# Designing a minibinder for a Petrotogaceae phosphoesterase

The site on this phosphoesterase from Petrotogaceae posed a problem of mixed chemistry. Exposed backbone groups and polar side chains lay beside hydrophobic ones, spread over strands, helices and loops. A binder had to cover the greasy surface while replacing the hydrogen bonds that buried polar groups would otherwise make with water.

Target sequence: MKILLLSDLHIPTRCSIEELRAINFDIYDQIFLTGDITSIEVLDFLNNQKPIIQAVHGNMDDFYIKNLLSEKIMLELYGKTYGLIHGHQTGHAIAEKLIKFFNTNLDVLVFGHSHYQEKFLINNTIFVNPGAFCDGYYGEINLDENNFEINLLHI

Starting minibinder, 94 residues: MLYLVSIQREADGLARVRRAPRVRSLSEAVDEILDDAARGDRDARYLVNLRRLDGAGGRSLLFQFPDPDDLDSLVVTAFPSRVPFTADEFRALD

All structures and binding outcomes here came from computation, not measurement. Each mutant was made from, and compared with, the parent sequence, meaning the best design up to that point. Target residues are labelled as such, and all others belong to the binder.

## The binder's strands and neighbouring loops

Asn49→Gln, in strand 4, gave a better predicted binder and entered the parent sequence. Both amides hydrogen-bonded to the backbone of target Ile53, but glutamine also packed against that residue. Its extra methylene probably added contact while preserving the polar bond.

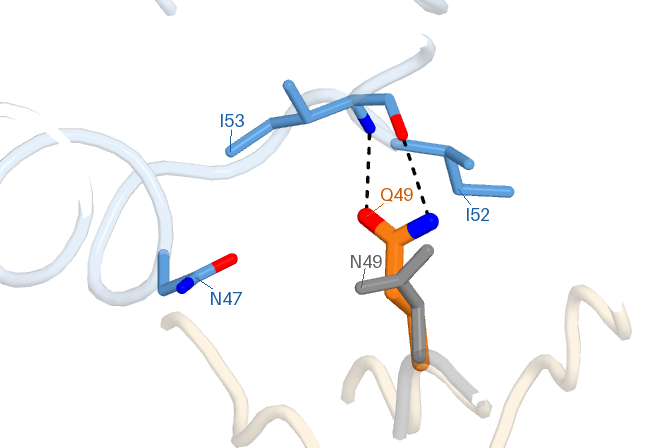
Asn49→Gln with target Asn47, Ile52 and Ile53, showing the old side chain in gray, the new in orange and target residues in blue. The close-ups each come from a single predicted structure, whose polar contacts are dashed; only those that persist from model to model count as bonds in the text.

Glu10→Thr with Arg51→Phe sent computed binding sharply down. Glu10, in strand 1, had rested on target Ser70, while Arg51, in strand 4, had lain against target Asn47 and bonded to the backbone of target Gln49 and Pro51. The mutant could not be placed reliably. Phenylalanine cannot donate those bonds, though either replacement may have been responsible.

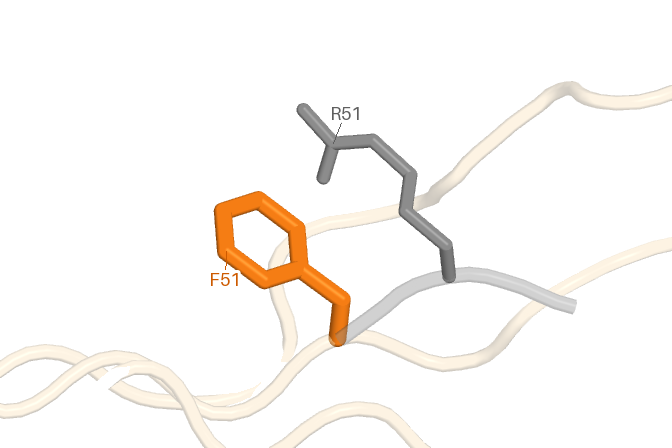
Arg51→Phe, with the parent binder overlaid on the mutant's pose.

Asp12→Gln plus Leu47→Pro made a far poorer predicted binder, with no dependable binding mode. Loop residue Asp12 had only grazed target Lys72, as Leu47 had target Leu68 and Leu69. With so little contact at stake, a plausible cause was distortion of strand 4 by proline, which lacks a backbone NH.

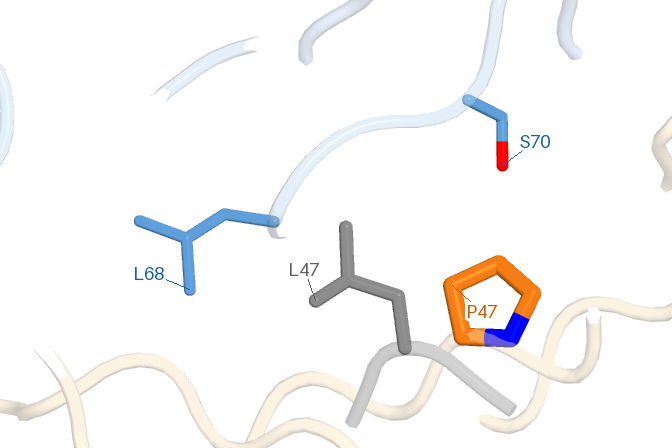
Leu47→Pro near target Leu68 and Ser70, with the parent binder overlaid on the mutant's pose.

Arg16→Glu and Pro80→Val together were expected to hurt greatly. Arg16, in strand 2, had brushed target Met74, and Pro80 had sat against target Asp44. The mutant's position was too uncertain to distinguish the effect of reversing a charge from that of loosening the proline's loop.

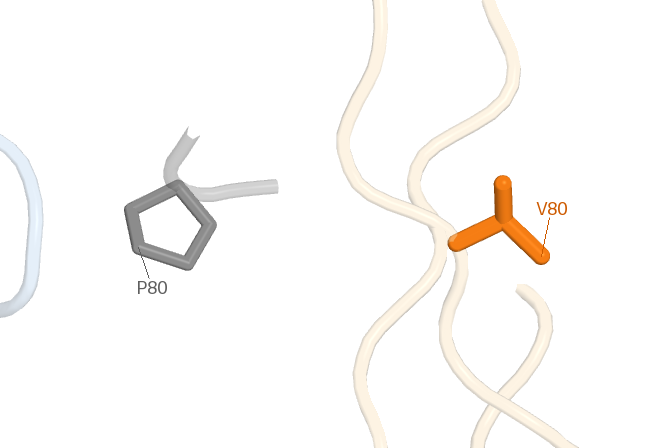
Pro80→Val, with the parent binder superimposed on the mutant.

## Facing the target's helices and strand edge

With Ala56→Ser and Phe79→Val, both in loops, computed binding went up, and both were carried forward. Ser56 lightly touched target Asn48, where alanine had lacked a steady partner. Val79 kept phenylalanine's contact with target Leu68 and added target Ile40. Elsewhere, Gly58 gained a backbone-to-backbone hydrogen bond with target Asn47, Leu62 met target Leu68, and the Pro80 backbone bonded to target Tyr64. The smaller valine may have allowed closer seating, but neither replacement was tested alone.

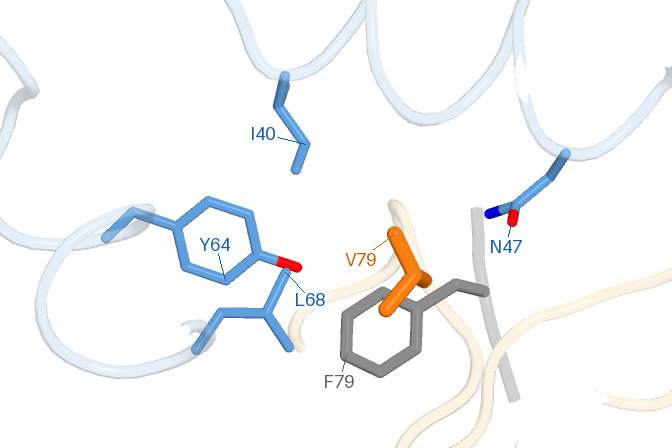
Phe79→Val among target Ile40, Asn47, Tyr64 and Leu68.

The mutant carrying Arg16→Tyr and Arg45→Val was expected to be a much weaker binder. No convincing complex emerged. Arg16 had scarcely reached target Met74, whereas Arg45, in strand 4, had hydrogen-bonded to the backbone of target Asn67 and Leu68. Valine's side chain cannot do this, which may explain part of the loss.

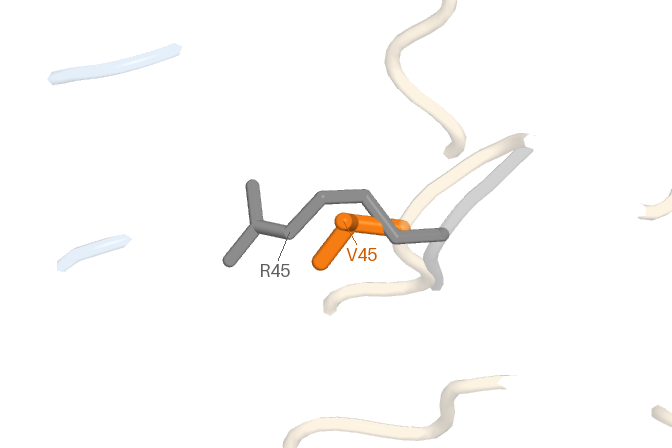
Arg45→Val, with the parent binder superimposed on the mutant.

Gly13→Ser with Gly58→Tyr lowered computed binding steeply. Loop residue Gly13 had shared backbone hydrogen bonds with target Glu71 and Lys72, as Gly58, in strand 5, had with target Asn47. Only glancing contacts remained at both positions, and Ser6 and Val17 lost hold of target Gln54.

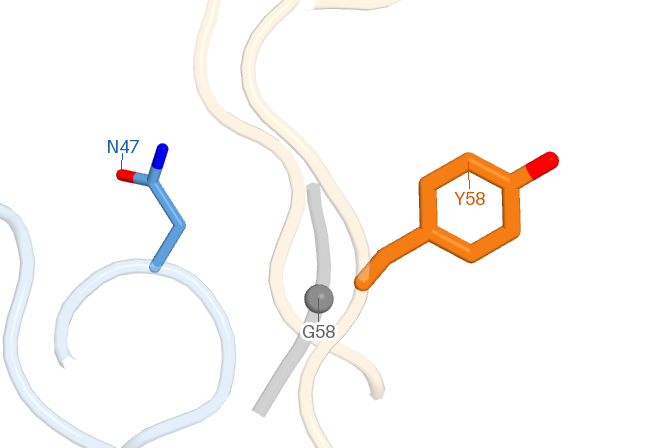
Gly58→Tyr beside target Asn47.

Gly13→Glu with Gly58→Gln also gave a far poorer predicted binder, this time without a trustworthy pose. Glycine permits close approaches and backbone angles that other residues resist, so at least one of these positions probably needed that freedom.

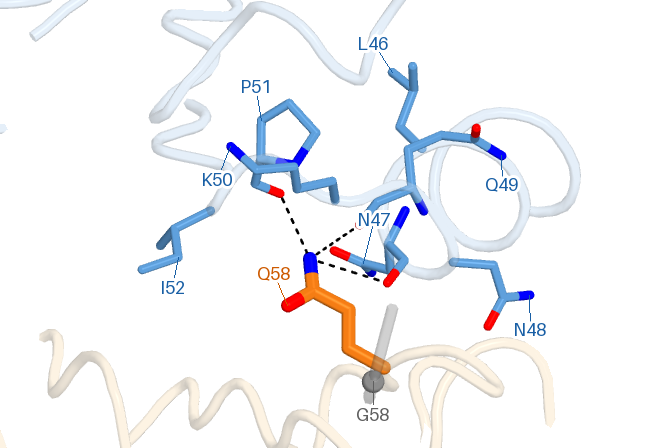
Gly58→Gln alongside the target stretch from Leu46 to Ile52.

## The binder's first two strands

Leu4→Asp was expected to hurt binding. Neither side chain contacted the target steadily, yet the bond between Gly58 and target Asn47 disappeared. Aspartate suits strands poorly, so the effect may have passed through the binder's fold.

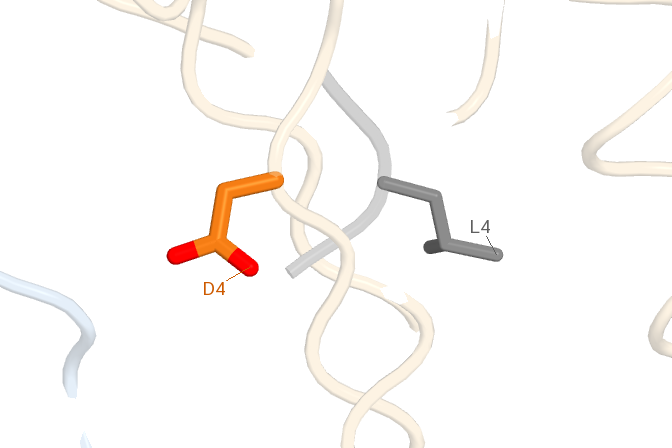
Leu4→Asp in the binder's first strand.

Val5→Leu together with Arg16→Glu drove computed binding far down. Glu16 packed on target Met74 more fully than arginine had, but Leu5 lost valine's contact with target Ile52, and Ser6 and Val17 parted from target Gln54. One closer contact apparently could not offset the wider disturbance.

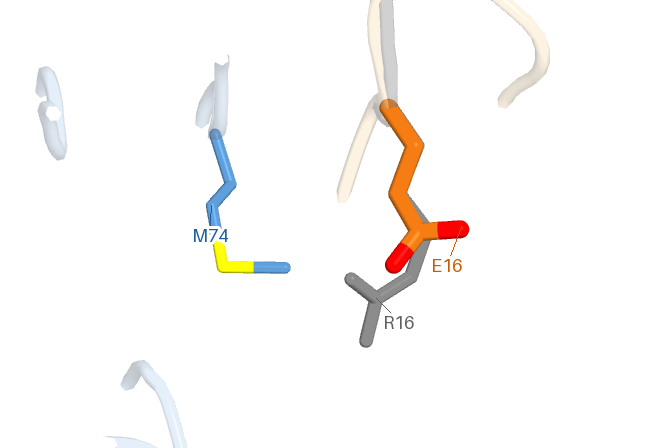
Arg16→Glu beside target Met74.

Glu10→Asn and Ala15→Ser produced a much poorer predicted binder. Ser15 kept alanine's backbone bonds to target Lys72 and Met74, adding a bond to target Ser70 and packing on target Ile73. However, Asn10 lost glutamate's bond and packing with target Ser70, while Ser6 and Gln8 stopped bonding to target Gln54. The losses along strand 1 seemed to outweigh the gains.

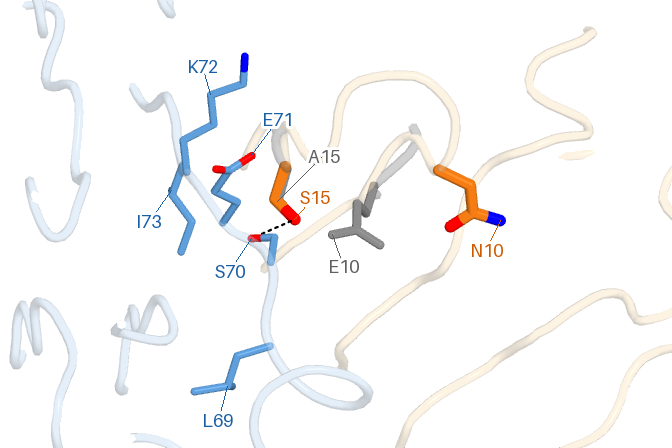
Ala15→Ser and Glu10→Asn with the target stretch from Leu69 to Ile73.

## Loops around the interface

Phe85→Leu left computed binding about level and was not kept. Neither residue had a lasting target contact, consistent with a position outside the interface.

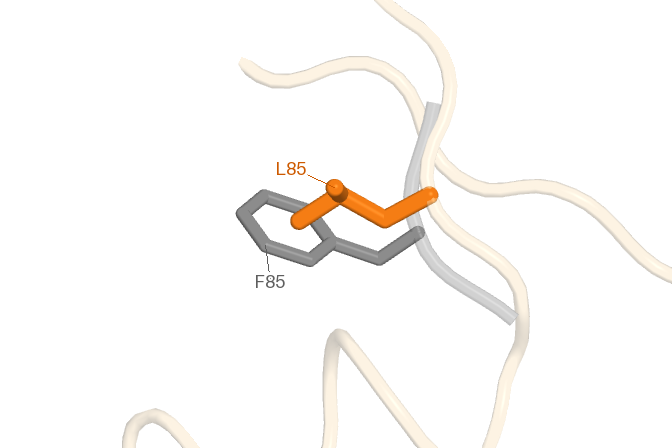
Phe85→Leu in a binder loop.

Arg16→Val plus Pro80→His was expected to weaken binding greatly. Position 16 still only skimmed target Met74. His80 stayed against target Asp44 but lost proline's packing on target Ile40 and its backbone bond to target Tyr64. Proline's compact ring may have fitted better, although both mutants at position 80 also lacked Arg16.

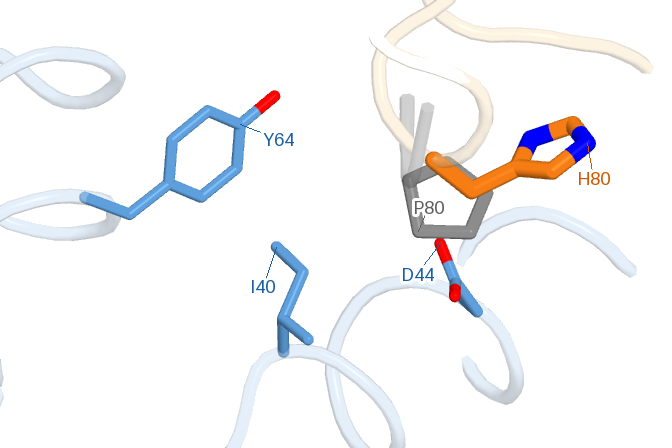
Pro80→His with target Ile40, Asp44 and Tyr64.

Ala20→Pro, in a loop, and Ala78→Glu, in strand 6, gave a better predicted binder that became the parent sequence. Neither position steadily touched the target before or after. Pro21 and Gln49 gained packing on target Ile52, while Val17 left target Gln54 and Leu62 left target Leu68. Proline may have stiffened its loop helpfully, but its share could not be separated from glutamate's.

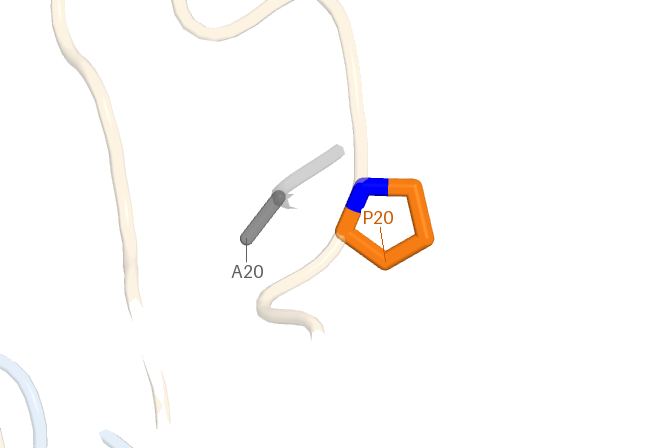
Ala20→Pro, with the earlier binder overlaid on the mutant's pose.

Asp43→Asn made little difference to predicted binding, so the parent sequence stood. This loop position had no regular target partner in either form, and its charge appeared unimportant.

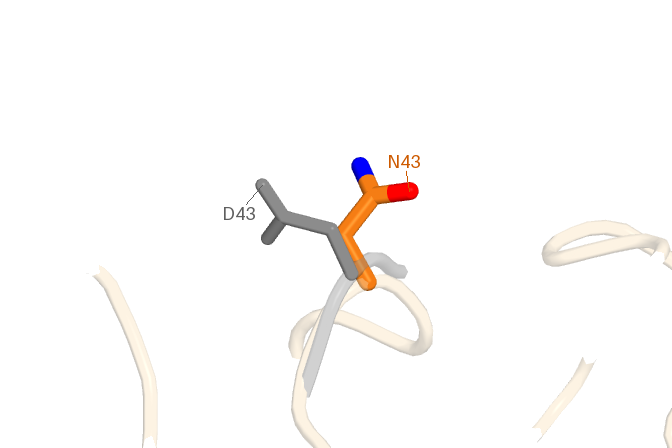
Asp43→Asn in a binder loop.

After Gly57→Ala, computed binding went down. Glycine had lightly touched target Asn47 through Lys50, whereas alanine reached only target Asn48. Arg51 also traded its bond to target Asn47 for bonds to the backbone of target Gln49 and Lys50. Even a methyl group seemed enough to shift this loop.

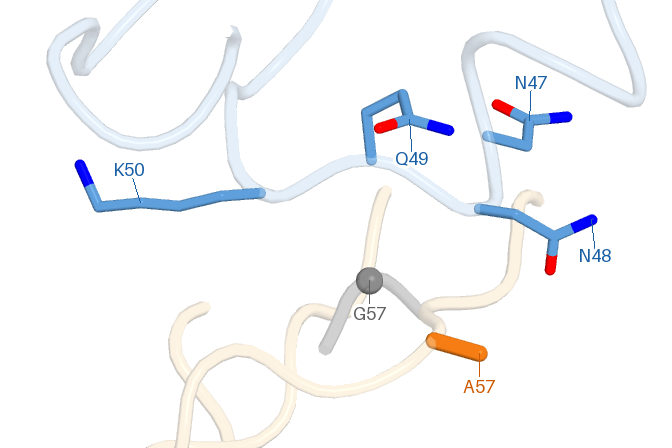
Gly57→Ala with target Asn47, Asn48, Gln49 and Lys50.

Leu4→Asp with Ser81→Gly was expected to give a weaker binder. The two positions kept their faint contacts with target Ile52 and Tyr64, respectively, but Ala15 lost packing on target Ile73, as did Pro21 on target Ile52. Aspartate alone had lowered predicted binding earlier, so glycine was not necessarily at fault.

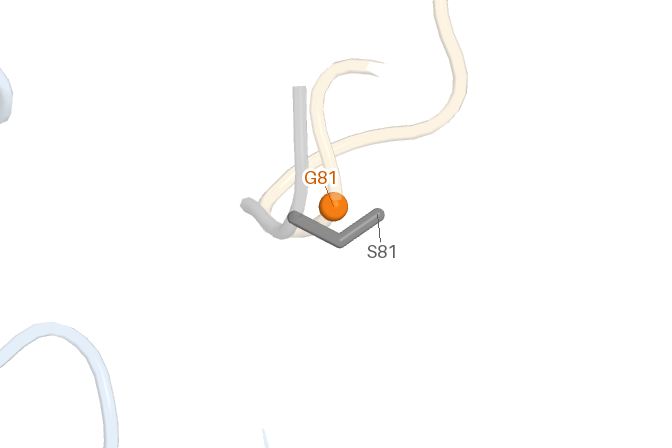
Ser81→Gly in a binder loop.

## What the target asked of a binder

The best design combined Ala20→Pro, Asn49→Gln, Ala56→Ser, Ala78→Glu and Phe79→Val. It was a far better predicted binder than the start, with a confidently modelled interface.

Final sequence: MLYLVSIQREADGLARVRRPPRVRSLSEAVDEILDDAARGDRDARYLVQLRRLDGSGGRSLLFQFPDPDDLDSLVVTEVPSRVPFTADEFRALD

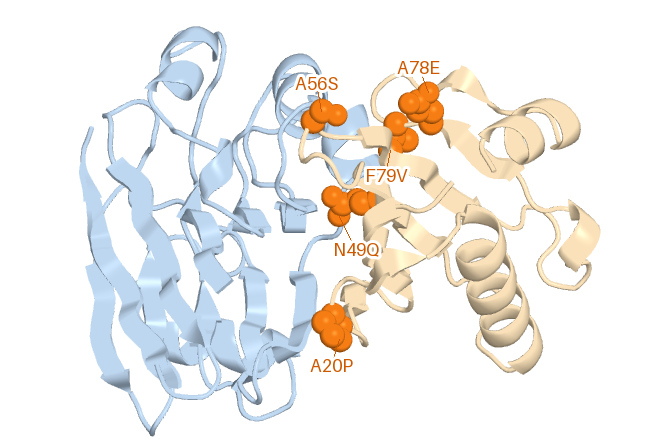
The final complex, with the target in pale blue, the binder in pale orange and side chains that differ from the start as orange spheres.

The predictions favored a binder that satisfied the target's exposed backbone. Ala15 and Val17 paired, backbone to backbone, with target Lys72 and Met74. Long hydrogen-bond donors reached other stretches: Arg45 to target Asn67 and Leu68, Gln49 to target Ile53, and Arg51 to target Pro51. Glutamine at 49 was the only gain isolated by a single replacement. Polar Gln8, Glu10 and Ser60 bonded to target Gln54, Ser70 and Asn47, respectively.

The favored designs also matched nonpolar surfaces, with Leu14 along the target strand, Pro21 on target Ile52, and compact Val79 and Pro80 against the target helices.

The predictions argued against aspartate at 4 and alanine at 57. Less certainly, because the replacements came in pairs, they disfavored proline within strand 4, hydrophobic residues at 45 or 51, shorter side chains at 10, and side chains at glycines 13 and 58. Every mutant lacking Arg16 was also a much poorer predicted binder, so the predictions favored keeping it, although its slight contact did not explain why.